# Nanobody swaps against the ModC Mop domain

The target is the Mop domain of the molybdenum import ATP-binding protein ModC from Mesorhizobium japonicum.

Target sequence: GLSALNILPGTIVAISPGEGPAVEVGIDCNGATVLARITEQSRQALELRLGGNVFAVVKTVSFDRAN

Starting nanobody, numbered sequentially: QVQLVETGGGLVQPGGSLRLSCTASGFTFSIGLANWVRQAPGKGLEWLSGISGSSGTEYYADSVKGRFTISRDNAKNTLYLQMNSLQPDDTAVYFCAKTARALADSDIFIMPAAYWGQGTQVTVSS

Predicted structure:
Amino acid sequence: GLSALNILPGTIVAISPGEGPAVEVGIDCNGATVLARITEQSRQALELRLGGNVFAVVKTVSFDRAN
Amino acid sequence: QVQLVETGGGLVQPGGSLRLSCTASGFTFSIGLANWVRQAPGKGLEWLSGISGSSGTEYYADSVKGRFTISRDNAKNTLYLQMNSLQPDDTAVYFCAKTARALADSDIFIMPAAYWGQGTQVTVSS
Repeated sequence: GLSALNILPGTIVAISPGEGPAVEVGIDCNGATVLARITEQSRQALELRLGGNVFAVVKTVSFDRAN
Repeated sequence: QVQLVETGGGLVQPGGSLRLSCTASGFTFSIGLANWVRQAPGKGLEWLSGISGSSGTEYYADSVKGRFTISRDNAKNTLYLQMNSLQPDDTAVYFCAKTARALADSDIFIMPAAYWGQGTQVTVSS
């Protein structure tokens, strides 16, 4: 299951094409940039745009080792 | 128009149980991750549980694992949270929320602000 999960309010600051149907969405969360990869179809369905207000739901399992 | 409405909150004694409901209109829970989150007085938001629309896979935060059970009823377009063994630290406003499913290798999901309910208060006190 998901552990150490955080919900971070943020603003979309970048939308970049990825490979195939993917897009990368950069979200500024109080000075920290969070990157999410979704499909372009999902981006359109959720109406995600630059400057849009969102919540990023972050699973932090891997980063504990990088400290 | 998208709307999420939470119900089932209330006052309960320590050790008690409550079942929260969240009914959606304007979209279905069959796509993406449907979630329960809470906010305790003076604290930030805490994600509790999610259920995948396509697979039905259930996810739980460690703080509620074993005590809370997420479920849904697609015919009623309703998400549920069964909460057992409630303690005073579970006192909070409980929200349901919908996220887009992120692609592989991402532990990050995005929830637009319009995909949140107004919340239902749960108070655990003797």

Every structure and binding outcome here is computed rather than measured.

## T99W

Swapping Thr99 in the binder's CDR3 for tryptophan improves predicted binding. The starting design cannot be placed confidently on the target, whereas Trp99 lies against target Leu5 and Val57, suggesting that this patch welcomes a larger nonpolar side chain. This mutant becomes the reference.

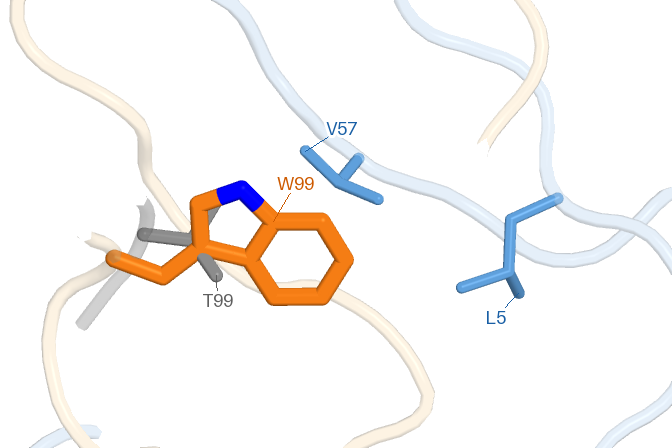
T99W beside target Leu5 and Val57, with the old side chain gray, the new one orange and target residues blue. These views use one predicted model apiece and draw its polar contacts as dashes; the text counts only contacts that most of the models share.

## L103P and F109W

With L103P and F109W in CDR3, the mutant ranks higher. Trp109 keeps phenylalanine's backbone hydrogen bond to target Val57, and its larger ring adds packing against target Val57 and Lys59. Pro103 still touches target Arg37 but loses leucine's backbone bond to it and the contact with target Ala22. Neither swap can be credited alone, and both enter the reference.

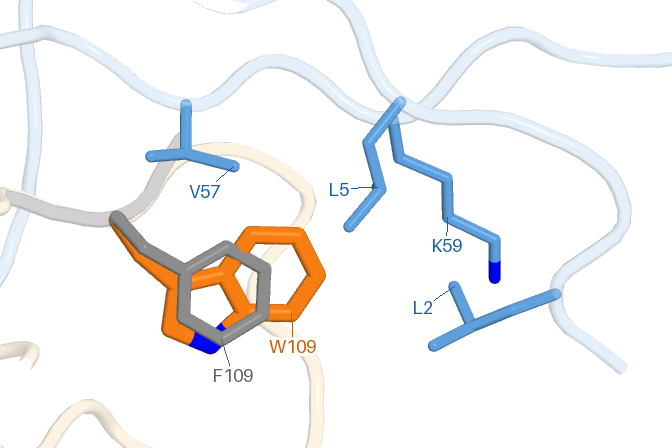
F109W near target Leu2, Leu5, Val57 and Lys59.

## R101Y, D107G and A113P

Predicted affinity is lower with the CDR3 swaps R101Y, D107G and A113P. Tyr101 and Gly107 keep their backbone bonds but lose packing against target Thr39 and Lys59, respectively. Pro113 gains contact with target Phe55, while alanine's backbone bond to target Asn53 disappears, plausibly because proline has no amide hydrogen to donate.

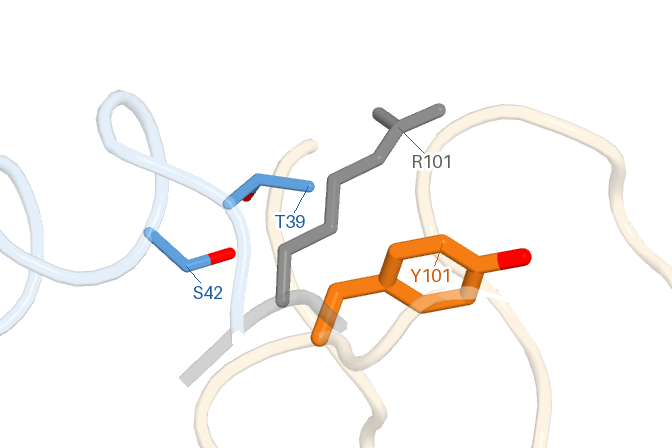
R101Y beside target Thr39 and Ser42.

## W109F and P112L

The mutant carrying W109F and P112L ranks far worse. No reliable binding mode replaces the one in which Trp109 meets target Val57 and Lys59, and CDR3's Pro112 meets target Leu46 and Leu48. Phe109 allowed a defined complex earlier, so suspicion falls on the loss of proline.

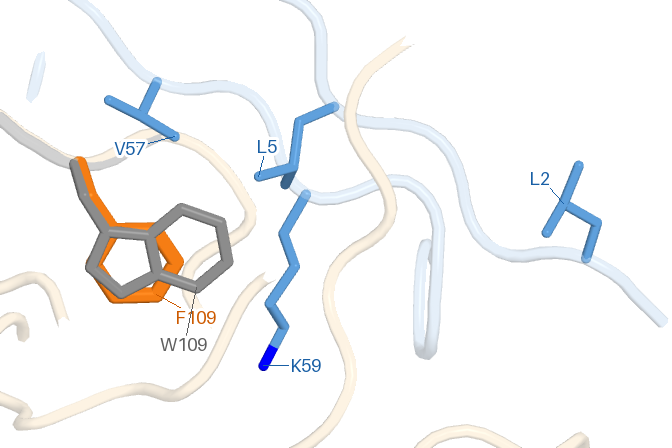
W109F near target Leu2, Leu5, Val57 and Lys59.

## R101Y and P112V

Combining R101Y with P112V greatly reduces predicted binding. In the reference, Arg101 engages target Thr39 and Ser42 while Pro112 covers the target's leucine pair. The mutant's placement is too uncertain for its contacts to show which swap is responsible.

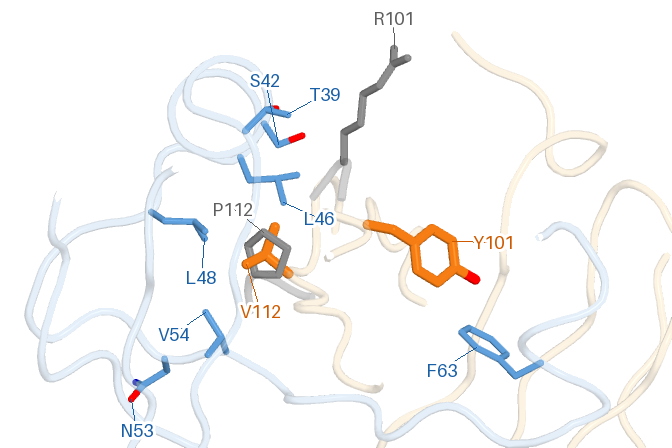
P112V and R101Y with target residues including Thr39, Ser42, Leu46 and Leu48.

## Y59V and W109L

With Y59V in CDR2 and W109L, the design ranks lower. Binder position 59 has no consistent target partner before or after. Leu109 preserves the backbone bond to target Val57 and contact with target Lys59 but no longer packs against the valine, so a smaller side chain may cover this surface less well.

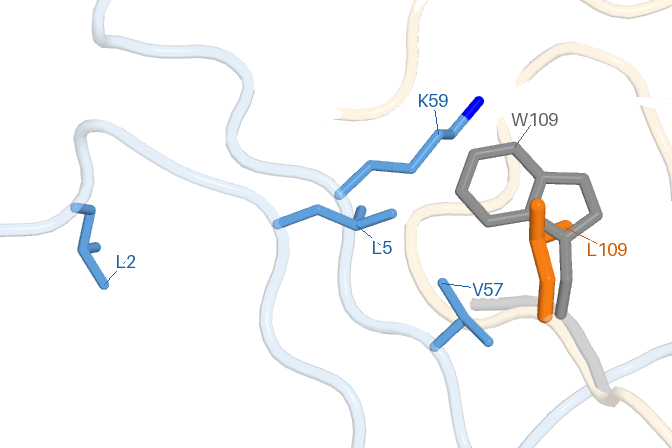
W109L near target Leu2, Leu5, Val57 and Lys59.

## W99M, A100K and D107G

Predicted affinity is far lower after W99M, A100K and D107G, and no dependable complex emerges. In the reference, Trp99 touches target Leu5 and Val57, Ala100 touches target Ile38, and Asp107 touches target Lys59. A long, charged lysine may fit poorly in alanine's nonpolar spot, though this mutant does not isolate it.

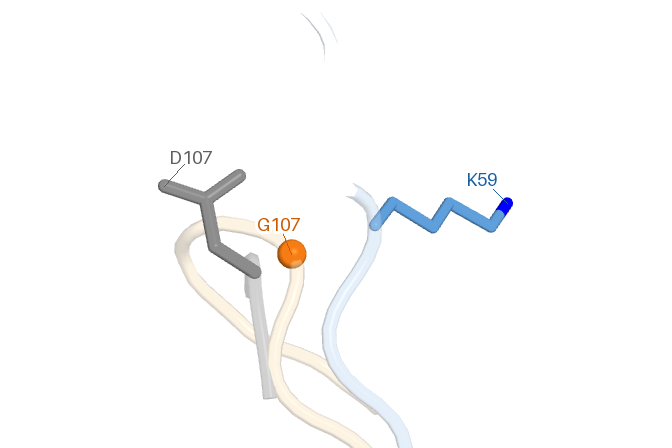
D107G beside target Lys59.

## P112V

On its own, P112V ranks far worse. Proline's contacts with target Leu46 and Leu48 give way to an uncertain placement of the whole binder. Valine is also small and nonpolar, so proline's ring shape or its restraint on the backbone probably matters.

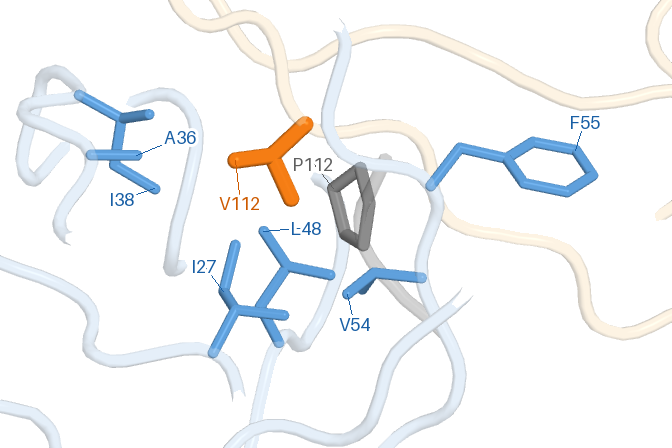
P112V, with the old binder laid onto the new pose, near target Ile27, Ala36, Ile38, Leu48, Val54 and Phe55.

## I110L and P112I

The CDR3 pair I110L and P112I reduces predicted binding. In the reference, Ile110 sits in a hydrophobic cluster of target Val25, Ile27, Ala36, Ile38, Leu48 and Val54. In the mutant the binder shifts: Ile112 takes over most of that cluster, and Leu110 meets target Leu35, Ala36 and Val58. The salt bridge from binder Asp105 to target Arg37 is lost, which may be part of the cost.

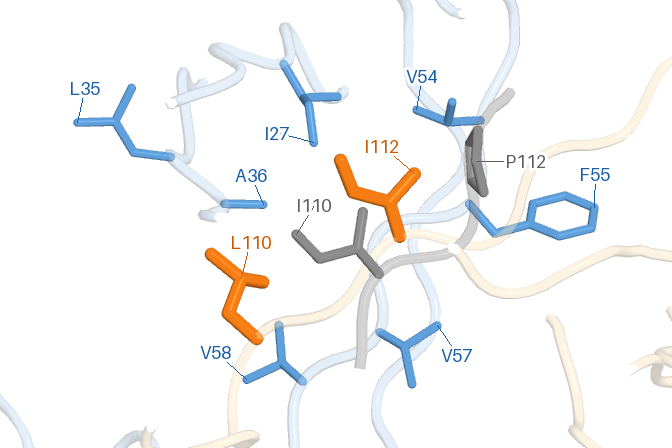
I110L and P112I, with the old binder laid onto the new pose, near target residues including Ile27, Leu35, Ala36, Val54 and Val58.

## W99M, R101Y and A113G

Together, W99M, R101Y and A113G give higher predicted affinity. Met99 retains target Val57 but lets go of target Leu5. Tyr101 keeps its backbone bonds and moves its packing from target Thr39 to Ser42. Gly113 loses packing against target Asn53 but, unlike proline, preserves the backbone bond. These contacts do not clearly explain the gain or single out a swap. All three enter the reference.

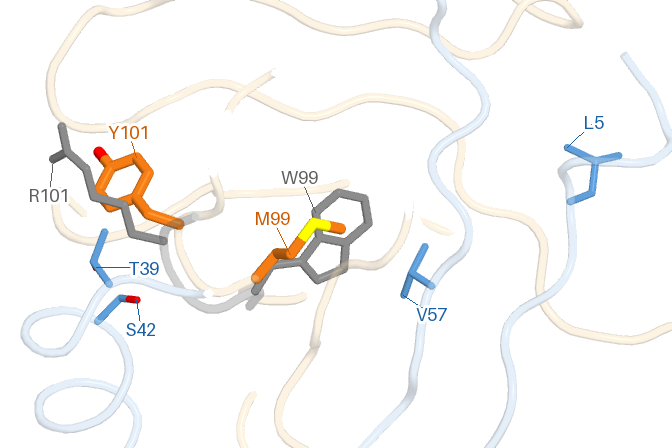
R101Y and W99M with target Leu5, Thr39, Ser42 and Val57.

## D107G, M111L and A114D

The CDR3 mutant with D107G, M111L and A114D ranks worse. Gly107 retains the backbone bond to target Lys59, and Leu111 keeps methionine's contacts with target Phe55 and Val57 but misses target Ile7. Where Ala114 has no regular partner, Asp114 brings a negative charge near target Glu47. Repulsion and thinner packing could both contribute.

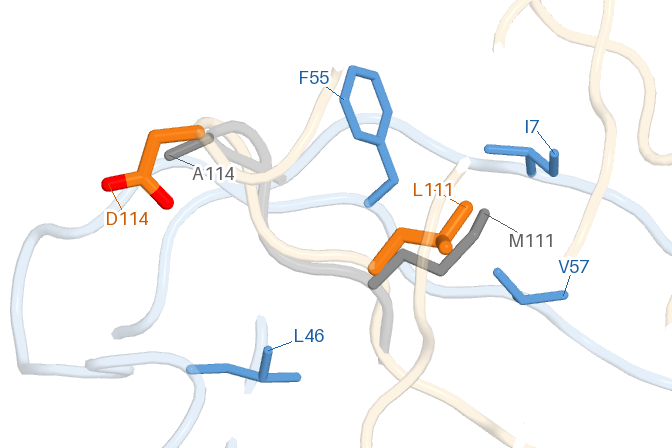
M111L and A114D near target Ile7, Leu46, Phe55 and Val57.

## M99Y, A102G and M111W

Predicted binding is sharply reduced by M99Y, A102G and M111W, leaving no trustworthy pose. In the reference, both methionines touch target Val57, Met111 also reaches target Ile7 and Phe55, and Ala102 only grazes target Arg37 and Ile38. A bulky ring at 111 might crowd the site, or glycine might loosen CDR3, but the effects cannot be separated.

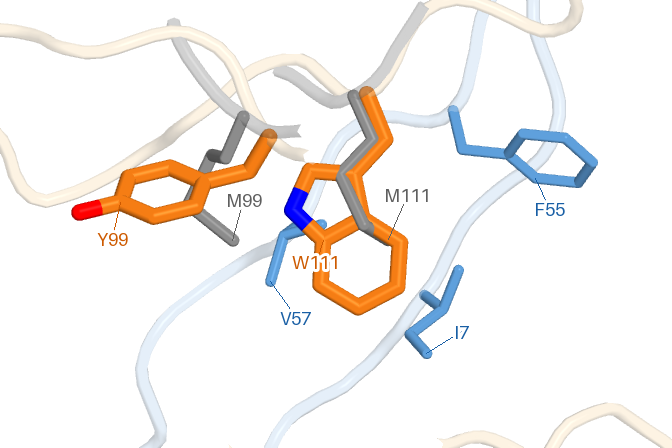
M111W and M99Y near target Ile7, Phe55 and Val57.

## A102M and W109A

Pairing A102M with W109A lowers predicted affinity. The longer Met102 reaches target Phe63, while Ala109 keeps the backbone bond to target Val57 but loses tryptophan's packing against target Lys59. Binder Asp105 also loses its salt bridge to target Arg37. New contacts near the ends of the target chain apparently fail to compensate.

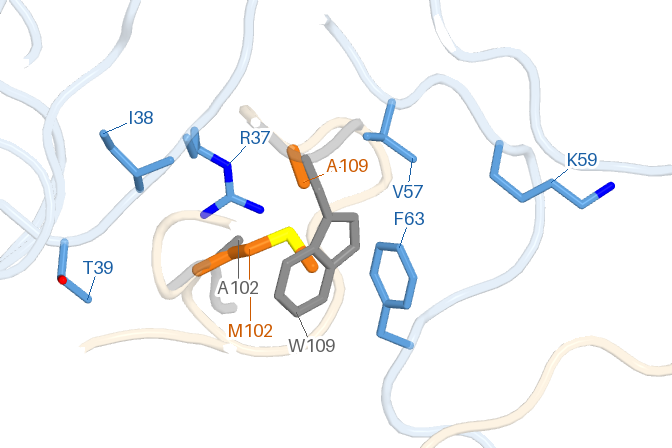
W109A and A102M with target residues including Arg37, Val57, Lys59 and Phe63.

## A100N

The single swap A100N ranks lower. Asparagine still touches target Ile38, but neighbouring binder Tyr101 loses its backbone bond to target Thr39 and its packing against target Ser42. A larger, polar residue at this nonpolar spot seems to unsettle the adjacent loop.

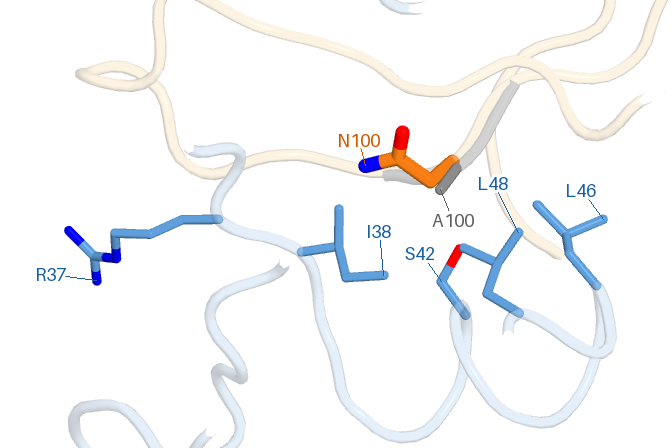
A100N near target Arg37, Ile38, Ser42, Leu46 and Leu48.

## Y59W and I108M

Predicted binding is essentially unchanged by Y59W and I108M. Trp59 just brushes target Leu2, where tyrosine has no lasting contact. In CDR3, Met108 keeps isoleucine's contacts with target Val34 and Ala36 and adds target Val58, but binder Met111 loses packing against target Ile7 and Phe55. Gains and losses may cancel, and neither swap is kept.

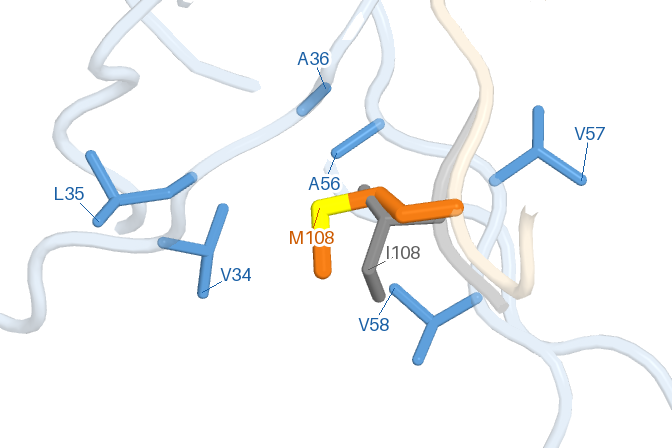
I108M with target residues including Val34, Ala36 and Val58.

## A100K

With A100K alone, the mutant ranks far lower. The binder shifts, and Lys100 lies against target Ala45 and Leu46 instead of Ile38. Binder Met99 loses target Val57, and binder Tyr101 loses its backbone bond to target Thr39. As with asparagine, the likely problem is too much size or polarity for alanine's site.

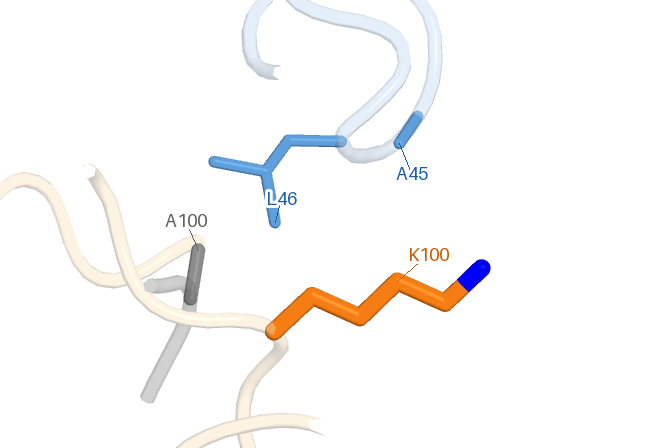
A100K, with the old binder laid onto the new pose, beside target Ala45 and Leu46.

## T99M, R101Y, L103P, F109W and A113G combined

The best design overall carries these five swaps relative to the start. It ranks far better than the starting nanobody, and its interface is predicted with moderate confidence.

Final sequence: QVQLVETGGGLVQPGGSLRLSCTASGFTFSIGLANWVRQAPGKGLEWLSGISGSSGTEYYADSVKGRFTISRDNAKNTLYLQMNSLQPDDTAVYFCAKMAYAPADSDIWIMPGAYWGQGTQVTVSS

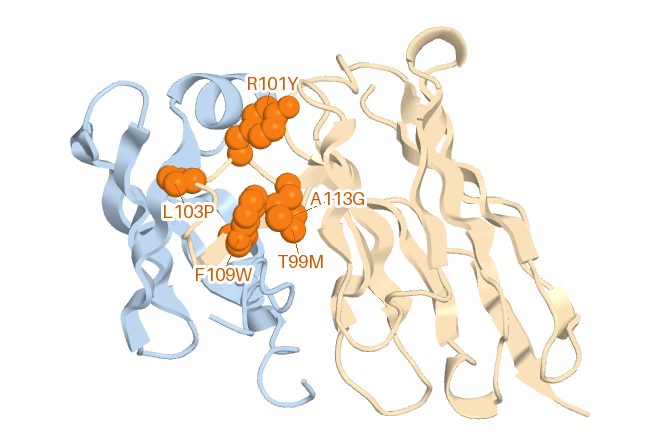
The final complex, with the target pale blue, the binder pale orange and side chains that differ from the start as orange spheres.

## What this target wants from a binder

The predictions favor a CDR3 that pairs with the target's backbone: binder positions 107, 109, 111 and 113 bond to target Lys59, Val57, Phe55 and Asn53, and binder position 101 bonds to target Thr39. Nonpolar side chains fill in alongside, with Ile110 in the target's hydrophobic cluster, Met111 across target Ile7, Phe55 and Val57, and Met99 against that same valine. The acidic Asp105 complements target Arg37.

The clearest preferences, supported by single swaps, are for proline at binder position 112, a small alanine at 100 and a larger nonpolar residue in place of threonine at 99. Met99, Tyr101, Pro103, Trp109 and Gly113 are favored only as parts of combinations.

The predictions argue against replacing Pro112 or putting larger polar or charged residues at 100. More tentatively, they disfavor a smaller side chain at 109, proline at 113 and a negative charge at 114 near target Glu47.